The target was a MerR family transcriptional regulator from Polaribacter, possibly a single domain of it.

Target sequence: MEYNIIASPLANSTYLQNIDYLEMHWSEKEVINFITKVSDIIIILKLSPETFKKWEKDKTIHKVEVLKQITLYYQIATKDVELLLFFNNLQDPNKLNEFLQ

Starting nanobody, numbered sequentially along the chain: QVQLQESGGGLVQAGGSLRLSCAASGRTYLIALVGWFRQAPGKEREFVAAVNTEDGSTYYADSVKGRFTISRDNAKNTVFLQMNSLKPEDTAVYYCAGNLLGGSVKSPDVFDYWGKGTQVTVSS

Backbone model:
Amino acid sequence: MEYNIIASPLANSTYLQNIDYLEMHWSEKEVINFITKVSDIIIILKLSPETFKKWEKDKTIHKVEVLKQITLYYQIATKDVELLLFFNNLQDPNKLNEFLQ
Amino acid sequence: QVQLQESGGGLVQAGGSLRLSCAASGRTYLIALVGWFRQAPGKEREFVAAVNTEDGSTYYADSVKGRFTISRDNAKNTVFLQMNSLKPEDTAVYYCAGNLLGGSVKSPDVFDYWGKGTQVTVSS
């Protein structure tokens, strides 16, 4: 049984924002590392989306650390996994609640 | 940041073949999945085929299985759609599309980058 992955507009935009951040402040090597880790996580989500922890503030949302400073939040539906956002801890932590409400 | 350019469209007789190309430029490493969609006049844009650029997995609409083959070059910046045994029903504008996160392949709504399209016309 394989889930469909659906990325929300916010997930896409925060994915790109984090790539821009890594390219500007780190390196192309770190950008490729991030993209590779995201790809590996998506493979897991297609088959076993319950693998990663639930978010304590809303147990319908799961979270997974992609890099030390970047966390993916997602939800599981009947046939779909919805990617919600890629949160960078360098942002204001209150924005996480605003994005996910 | 990514541009997609289709080529290879044209007029062909039923039973003939065409090969479409989709050349990507810019930050091409952002694209996890490249797909082809088509749109006939008065119809919605429909999925044709896709390839995952990370693992090489391929996907086809039932209407084209066995007739169309999607492939990519080793540099991963060009994707091809080989269309064989063409039918008048294949007449459409064919669009190349790119998806950032490798999500669902069959909905145009999840694709982030689009080419301008190339016309394929199959005459009887």
């Amino acid at each position: 049984m394989e889930y469909n992955i659906i990325a929300s507009p916010l997930a896409n935009s925060t994915y790109l924002q984090n790539i821009d951040y890594l390219e500007m402040h780190w390196s192309e090597k770190e950008v490729i590392n991030f993209i590779t880790k995201v790809s590996d996580i998506i493979i897991i989500l297609k088959l076993s989306p319950e693998t990663f922890k639930k978010w304590e503030k809303d147990k319908t949302i799961h979270k997974v650390e992609v890099l030390k400073q970047i966390t993916l939040y997602y939800q599981i539906a009947t046939k779909d996994v919805e990617l919600l956002l890629f949160f960078n801890n360098l942002q204001d932590p209150n924005k996480l609640n605003e994005f996910l409400q | 940041q990514v541009q997609l350019q289709e080529s290879g469209g044209g007029l062909v007789q039923a039973g003939g073949s065409l090969r479409l190309s989709c050349a990507a430029s810019g930050r091409t490493y952002l694209i996890a999945l490249v797909g082809w969609f088509r749109q006939a006049p008065g119809k919605e844009r429909e999925f044709v085929a896709a390839v995952n650029t990370e693992d090489g997995s391929t996907y086809y609409a039932d209407s084209v299985k066995g007739r169309f083959t999607i492939s990519r070059d080793n540099a991963k910046n060009t994707v091809f759609l080989q269309m064989n045994s063409l039918k008048p029903e294949d007449t459409a504008v064919y669009y190349c599309a790119g998806n950032l996160l490798g999500g669902s392949v069959k909905s145009p709504d999840v694709f982030d980058y689009w080419g301008k399209g190339t016309q394929v016309t199959v005459s009887s």

All structures here, and all gains, losses and neutral effects, were computed rather than measured.

## Step 1: F111Y

The binder's Phe111, in CDR3, had no steady contact with the target. After F111Y, the modelled interface was about as stable as before, so the starting design stayed. Tyr111 made no steady contact either, and its added hydroxyl presumably had nothing to engage.

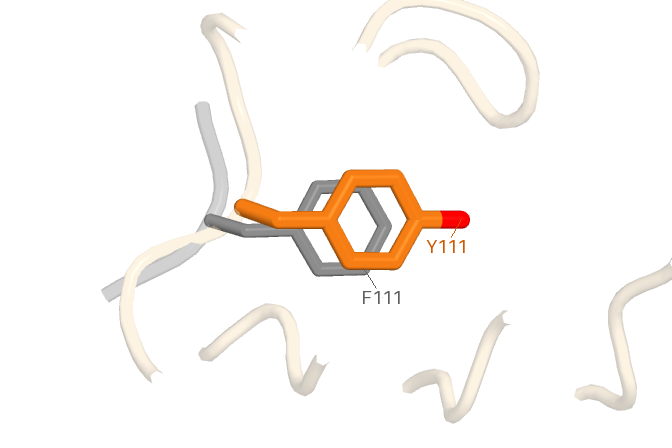
F111Y, with the old side chain gray and the new one orange; target residues, blue in these close-ups, are too distant to appear. Here and below, any dashes link polar atoms that lie close in one sampled model; some don't hold up in repeat predictions, and the text doesn't count them.

## Step 2: L101Y

Leu101, in CDR3, packed against the target's Tyr15, Ile42 and Phe86. Carrying L101Y, the binder was predicted to bind much like the starting design, and the mutation was dropped. Tyrosine added target Ala7, Leu83 and a hydrogen bond to Asn12, but binder residues Tyr29, Leu30 and Leu100 each lost packing, perhaps cancelling the gain.

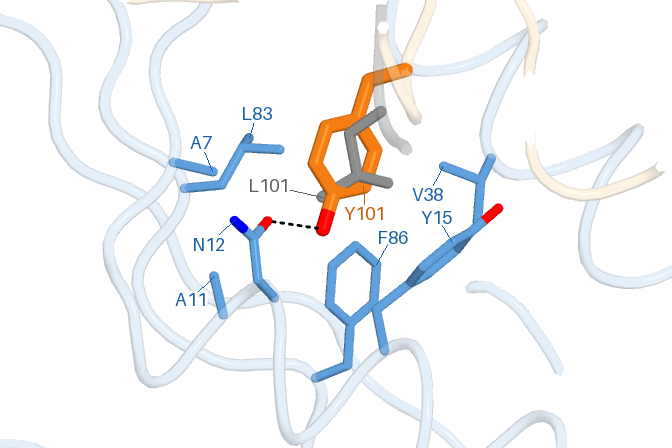
L101Y among target Ala7, Asn12, Tyr15, Leu83 and Phe86.

## Step 3: L30I and E54R

Leu30, in CDR1, packed against target Leu16 and Ile19, while Glu54, in CDR2, only grazed target Ile35 and Ser39. Together, L30I and E54R improved predicted binding and were carried forward. Ile30 kept Leu16, and Arg54 packed against target Ile35, which the binder's Tyr29 released along with Ile32. Arginine's long aliphatic stem may suit this surface, but neither mutation could be credited separately.

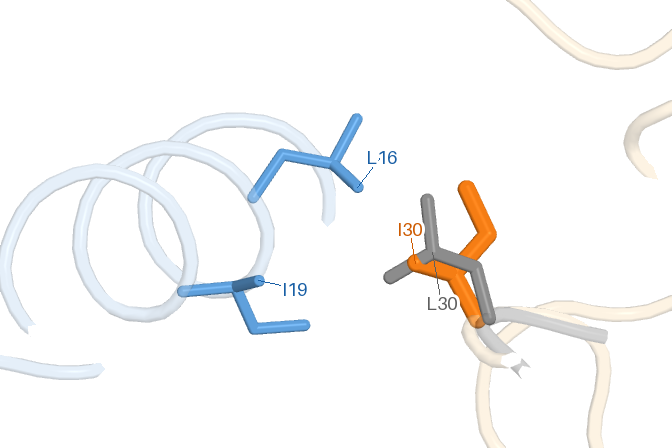
L30I beside target Leu16 and Ile19.

## Step 4: L100Y and G103I

In CDR3, Leu100 lay against target Asn12, Tyr15 and Leu16, and Gly103 brushed target Ile5 and Lys46. After L100Y and G103I, the modelled interface was less stable, and both were discarded. Ile103 packed against target Ile5, Ile6, Ala7 and Ile42, but Tyr100 lost target Asn12, as did a hydrogen bond from the binder's Asp112. Extra hydrophobic contact apparently did not compensate.

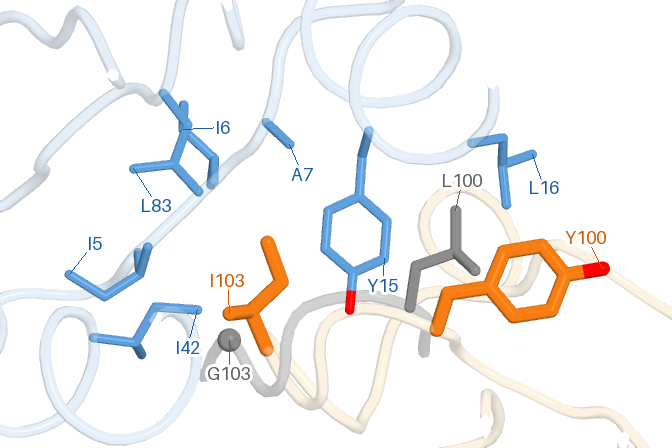
L100Y and G103I near target Ile5, Ile6, Ala7, Tyr15, Leu16 and Ile42.

## Step 5: G102K

The backbone of Gly102, in CDR3, hydrogen-bonded to target Lys46. Carrying G102K, the binder was predicted to bind worse than the best design so far. The hydrogen bond gave way to two lysines lying together, whose positive charges probably repelled each other.

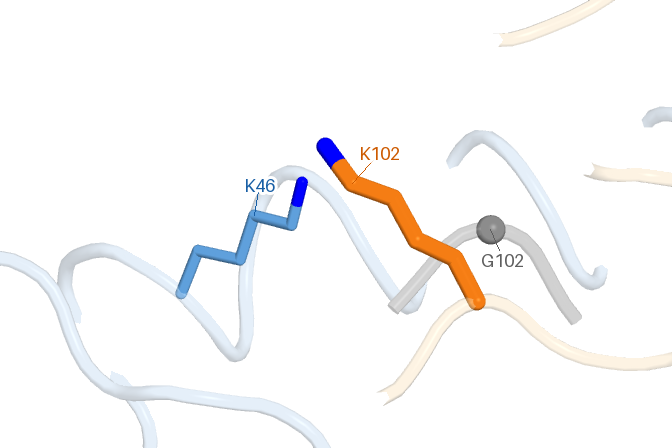
G102K beside target Lys46.

## Step 6: V34M

Val34, in CDR1, had no steady target contact. V34M had essentially no effect on predicted binding and was dropped. The binder's Tyr29 regained target Ile35, but methionine itself stayed off the interface, which likely explained the tie.

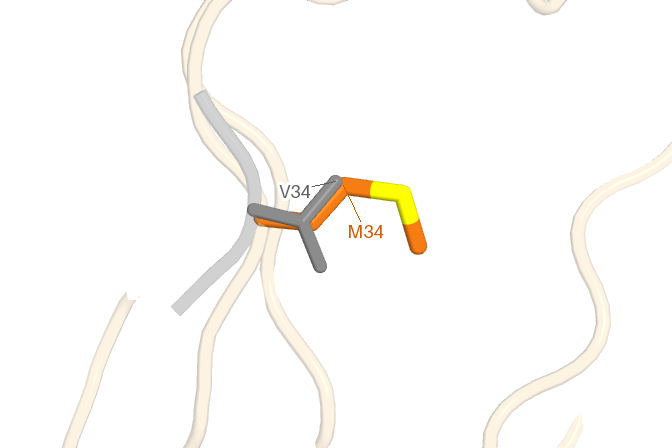
V34M, with no target residue near enough to draw.

## Step 7: L100Y and S104R

Leu100 packed against target Asn12, Tyr15 and Leu16, while Ser104, in CDR3, touched and hydrogen-bonded to target Asn4. After L100Y and S104R, the computed interface was less stable, and neither was kept. Arg104 traded Asn4 for a salt bridge with target Asp80, and the binder's Asp112 again lost target Asn12. Either mutation could have been responsible.

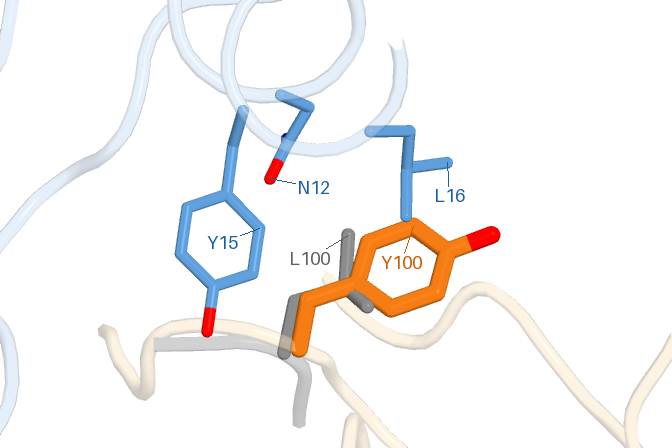
L100Y against target Asn12, Tyr15 and Leu16.

## Step 8: L100Y

Here only Leu100 changed, at its site on target Asn12, Tyr15 and Leu16. Carrying L100Y, the binder was expected to bind worse than the best design so far. Tyrosine kept all three neighbors, yet the hydrogen bond from binder Asp112 to target Asn12 vanished again. The ring may have been too bulky, and it could account for the losses in steps 4 and 7.

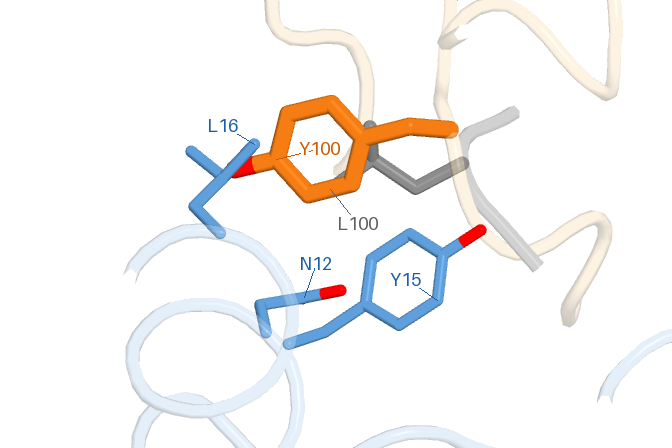
L100Y with target Asn12, Tyr15 and Leu16.

## Step 9: L101V

Leu101 now touched target Tyr15, Ile42, Leu83 and Phe86. L101V left predicted binding about unchanged and was dropped. Valine lost Ile42, while the binder's Arg54 and Ser104 gained hydrogen bonds to target Tyr15 and Ile5, respectively. This hydrophobic patch seemed to tolerate both smaller and larger side chains.

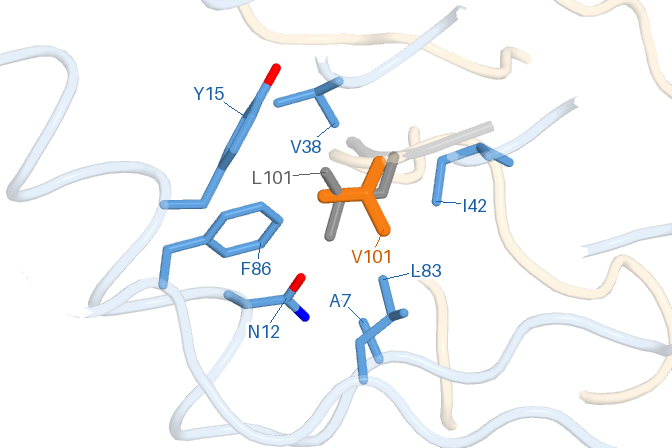
L101V near target Tyr15, Ile42, Leu83 and Phe86.

## Step 10: D55E and G103H

Asp55, in CDR2, only skimmed target Ile43, and Gly103 lightly touched target Ile5 and Lys46. After D55E and G103H, the modelled interface was about as stable as before, and neither was kept. Glu55 just reached Lys46 and His103 packed against Ile5, contacts perhaps too peripheral to matter.

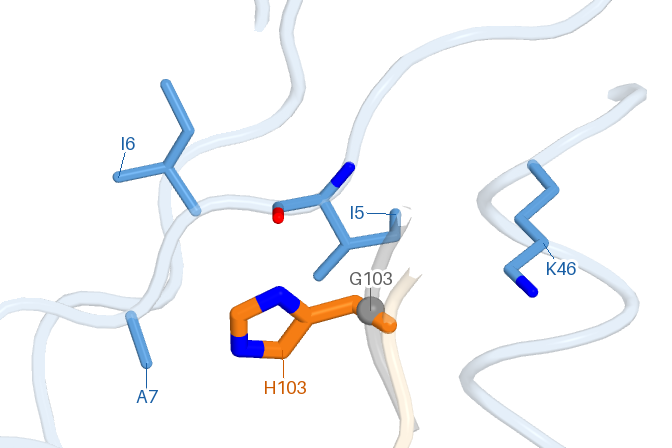
G103H near target Ile5, Ile6, Ala7 and Lys46.

## Step 11: I30Q

Ile30 packed against target Leu16. Carrying I30Q, the binder was predicted to bind worse than the best design so far. Glutamine still touched Leu16, but a polar amide was probably a poorer partner for that nonpolar side chain.

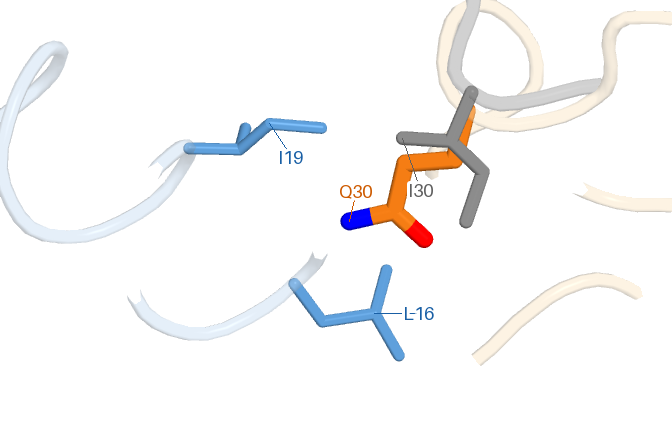
I30Q beside target Leu16 and Ile19.

## Step 12: S104Q

Ser104 touched and hydrogen-bonded to target Asn4. S104Q improved predicted binding and was carried forward. Gln104 packed against target Ile6 and formed a backbone-to-backbone hydrogen bond with Ile5, while the binder's Tyr29 regained target Ile35. Serine had sometimes made that backbone bond too, so the longer side chain may have helped by settling against this target strand.

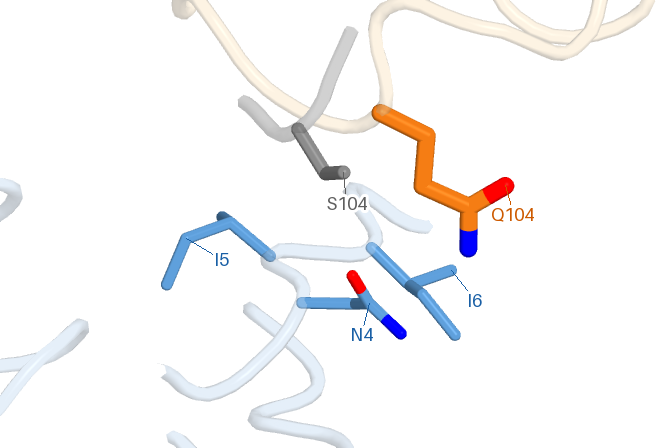
S104Q along target Asn4, Ile5 and Ile6.

## Step 13: R27S and L100F

Arg27, in CDR1, formed salt bridges with target Asp20 and Glu23, and Leu100 packed against target Asn12, Tyr15 and Leu16. After R27S and L100F, the predicted interface was far less stable, and both were discarded. No reliable pose emerged, so new contacts could not be read. Removing the charge and enlarging residue 100 were both plausible causes.

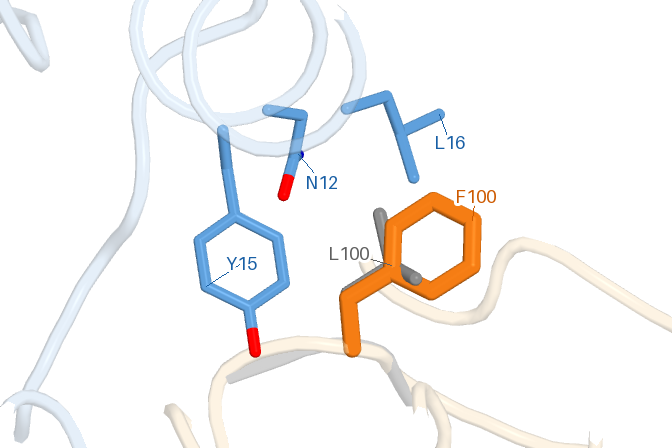
L100F with target Asn12, Tyr15 and Leu16.

## Step 14: L100Y

Leu100, still against target Asn12, Tyr15 and Leu16, was mutated alone, now in the presence of Gln104. Carrying L100Y, the binder was predicted to bind far worse than the best design so far. Tyr100 lost target Asn12, and Gln104 lost target Ile6, suggesting that the ring disturbed the seating of CDR3.

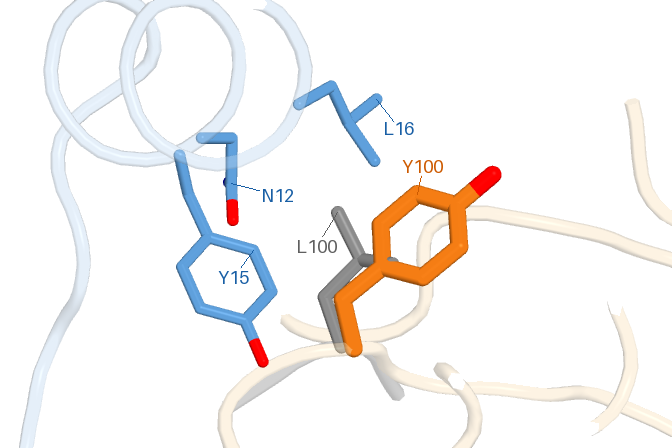
L100Y near target Asn12, Tyr15 and Leu16.

## Step 15: R27L and L101W

Arg27 paired with target Asp20 and Glu23, while Leu101 touched target Ala7, Tyr15, Ile42, Leu83 and Phe86. Together, R27L and L101W severely impaired predicted binding and were discarded. Leu27 only grazed target Ile19, and the binder's Tyr29 and Gln104 lost hydrogen bonds to target Glu23 and Ile5. Trp101 kept most of leucine's neighbors and hydrogen-bonded to target Asn12. The missing salt bridges were the likelier cause, though tryptophan's bulk could have contributed.

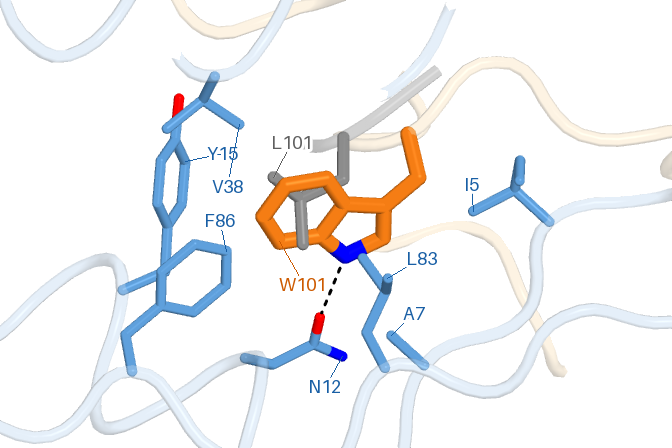
L101W among target Ala7, Asn12, Tyr15, Leu83 and Phe86.

## Step 16: I30R and D55E

Ile30 now lightly touched target Tyr15, Leu16 and Ile19, and Asp55 grazed target Ile43. After I30R and D55E, the modelled interface was less stable, and neither was kept. Arg30 packed against Leu16 and formed salt bridges with target Asp20 and Glu23, while Glu55 had no steady contact. Those target acids already paired with the binder's Arg27, so a second arginine may have added little to offset packing lost by Arg54 and Gln104.

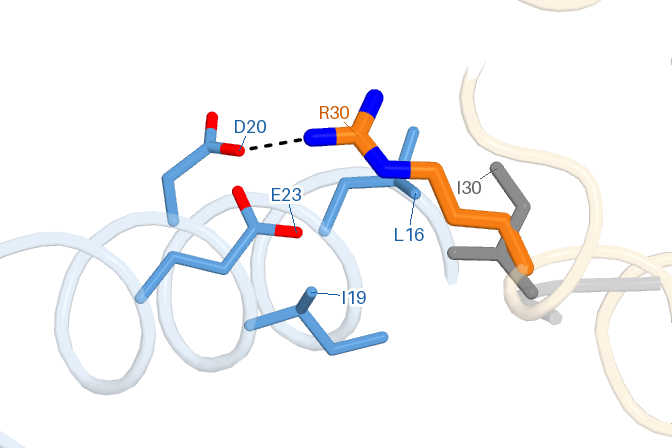
I30R near target Leu16, Ile19, Asp20 and Glu23.

## Step 17: N52D

Asn52, in CDR2, made no steady target contact. Carrying N52D, the binder was predicted to bind better than the best design so far, which it replaced. Asp52 formed a salt bridge with target Lys46, and the binder's Arg54 and Asp55 gained packing against target Ile42 and Ile43. Adding complementary charge at almost constant size probably outweighed the contacts lost by Leu101 and Gln104.

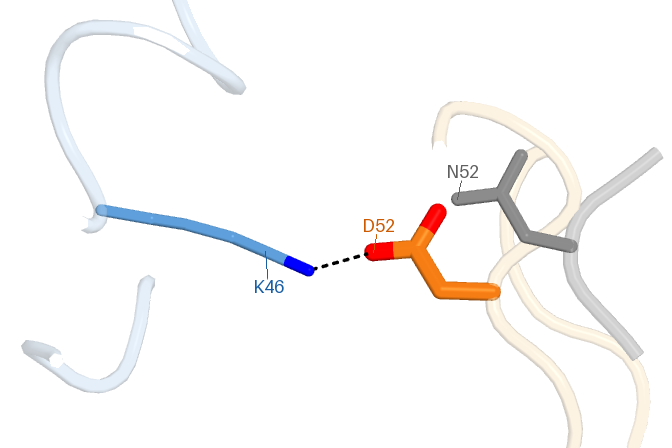
N52D beside target Lys46.

## Step 18: L100T and G102L

Leu100 packed against target Asn12 and Leu16, and Gly102 brushed target Ile5 and Ala7. Together, L100T and G102L greatly impaired predicted binding and were discarded. Thr100 touched target Tyr15 and Leu16, while Leu102 took over target Ile42 from the binder's Arg54. Threonine may have fitted poorly, or the loop may have needed glycine's flexibility.

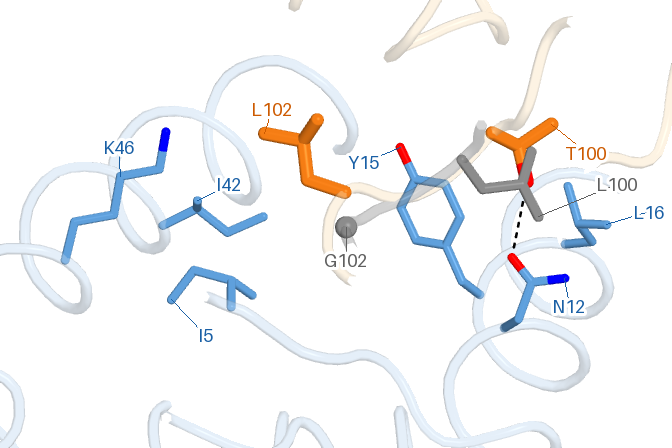
L100T and G102L near target Asn12, Tyr15, Leu16, Ile42 and Lys46.

## Step 19: G103V

Gly103 made a backbone-to-backbone hydrogen bond with target Ile5. After G103V, the computed interface was less stable, and glycine stayed. Valine packed against target Ile5 and Ile42, but the backbone bond disappeared, as did the salt bridge from binder Asp52 to target Lys46. A side chain branching so near the backbone may have shifted the pose.

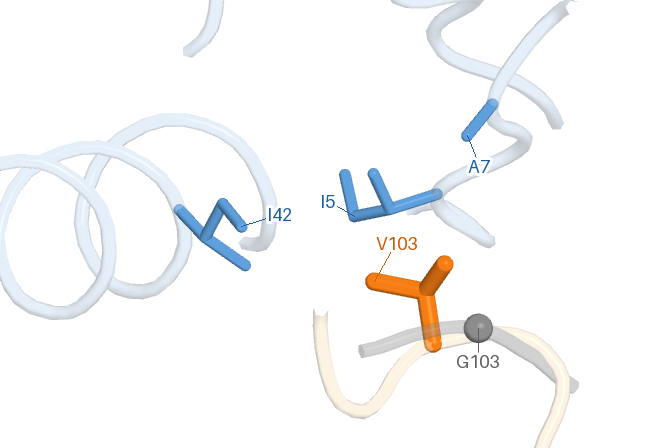
G103V near target Ile5, Ala7 and Ile42, with the old binder laid onto the new pose.

## What the predictions favored

The best design overall came from step 17 and carried L30I, E54R, S104Q and N52D. Its predicted binding was far better than the starting design's, and its interface was modelled with confidence.

Final sequence: QVQLQESGGGLVQAGGSLRLSCAASGRTYIIALVGWFRQAPGKEREFVAAVDTRDGSTYYADSVKGRFTISRDNAKNTVFLQMNSLKPEDTAVYYCAGNLLGGQVKSPDVFDYWGKGTQVTVSS

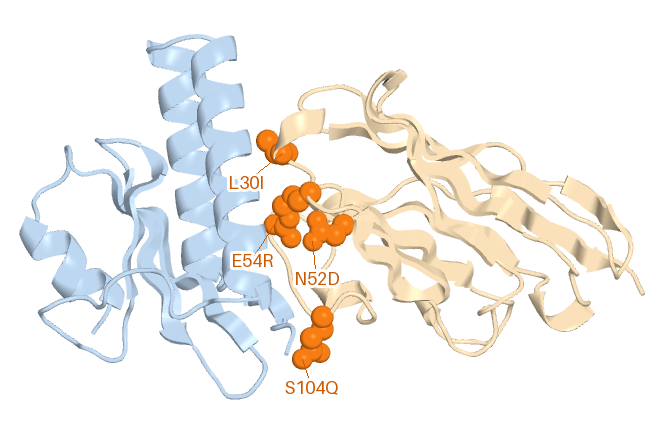
The final complex, with the target pale blue, the binder pale orange and the mutated side chains as orange spheres.

The predictions favored a hydrophobic center with complementary charges around it. In CDR1, Arg27 paired with target Asp20 and Glu23, Tyr29 hydrogen-bonded to Glu23 and covered target Val31, Ile32 and Ile35, and nonpolar Ile30 met target Ile19. In CDR2, Asp52 and Asp55 paired with target Lys46, while long Arg54 lay against target Ser39 and Ile42, despite sitting near that lysine.

In CDR3, no replacement matched Leu100 against target Asn12 and Leu16. Position 101, facing target Ala7, Tyr15, Leu83 and Phe86, accepted leucine, valine or tyrosine. Glycine remained the safe choice at 102 and 103, the latter bonding to the backbone of target Ile5. Glutamine was favored at 104, although its contacts did not persist in the final model.

The predictions argued against tyrosine at 100, lysine at 102, valine at 103 and glutamine at 30, and, less directly, against removing Arg27. Added contacts often failed to help when established ones were lost.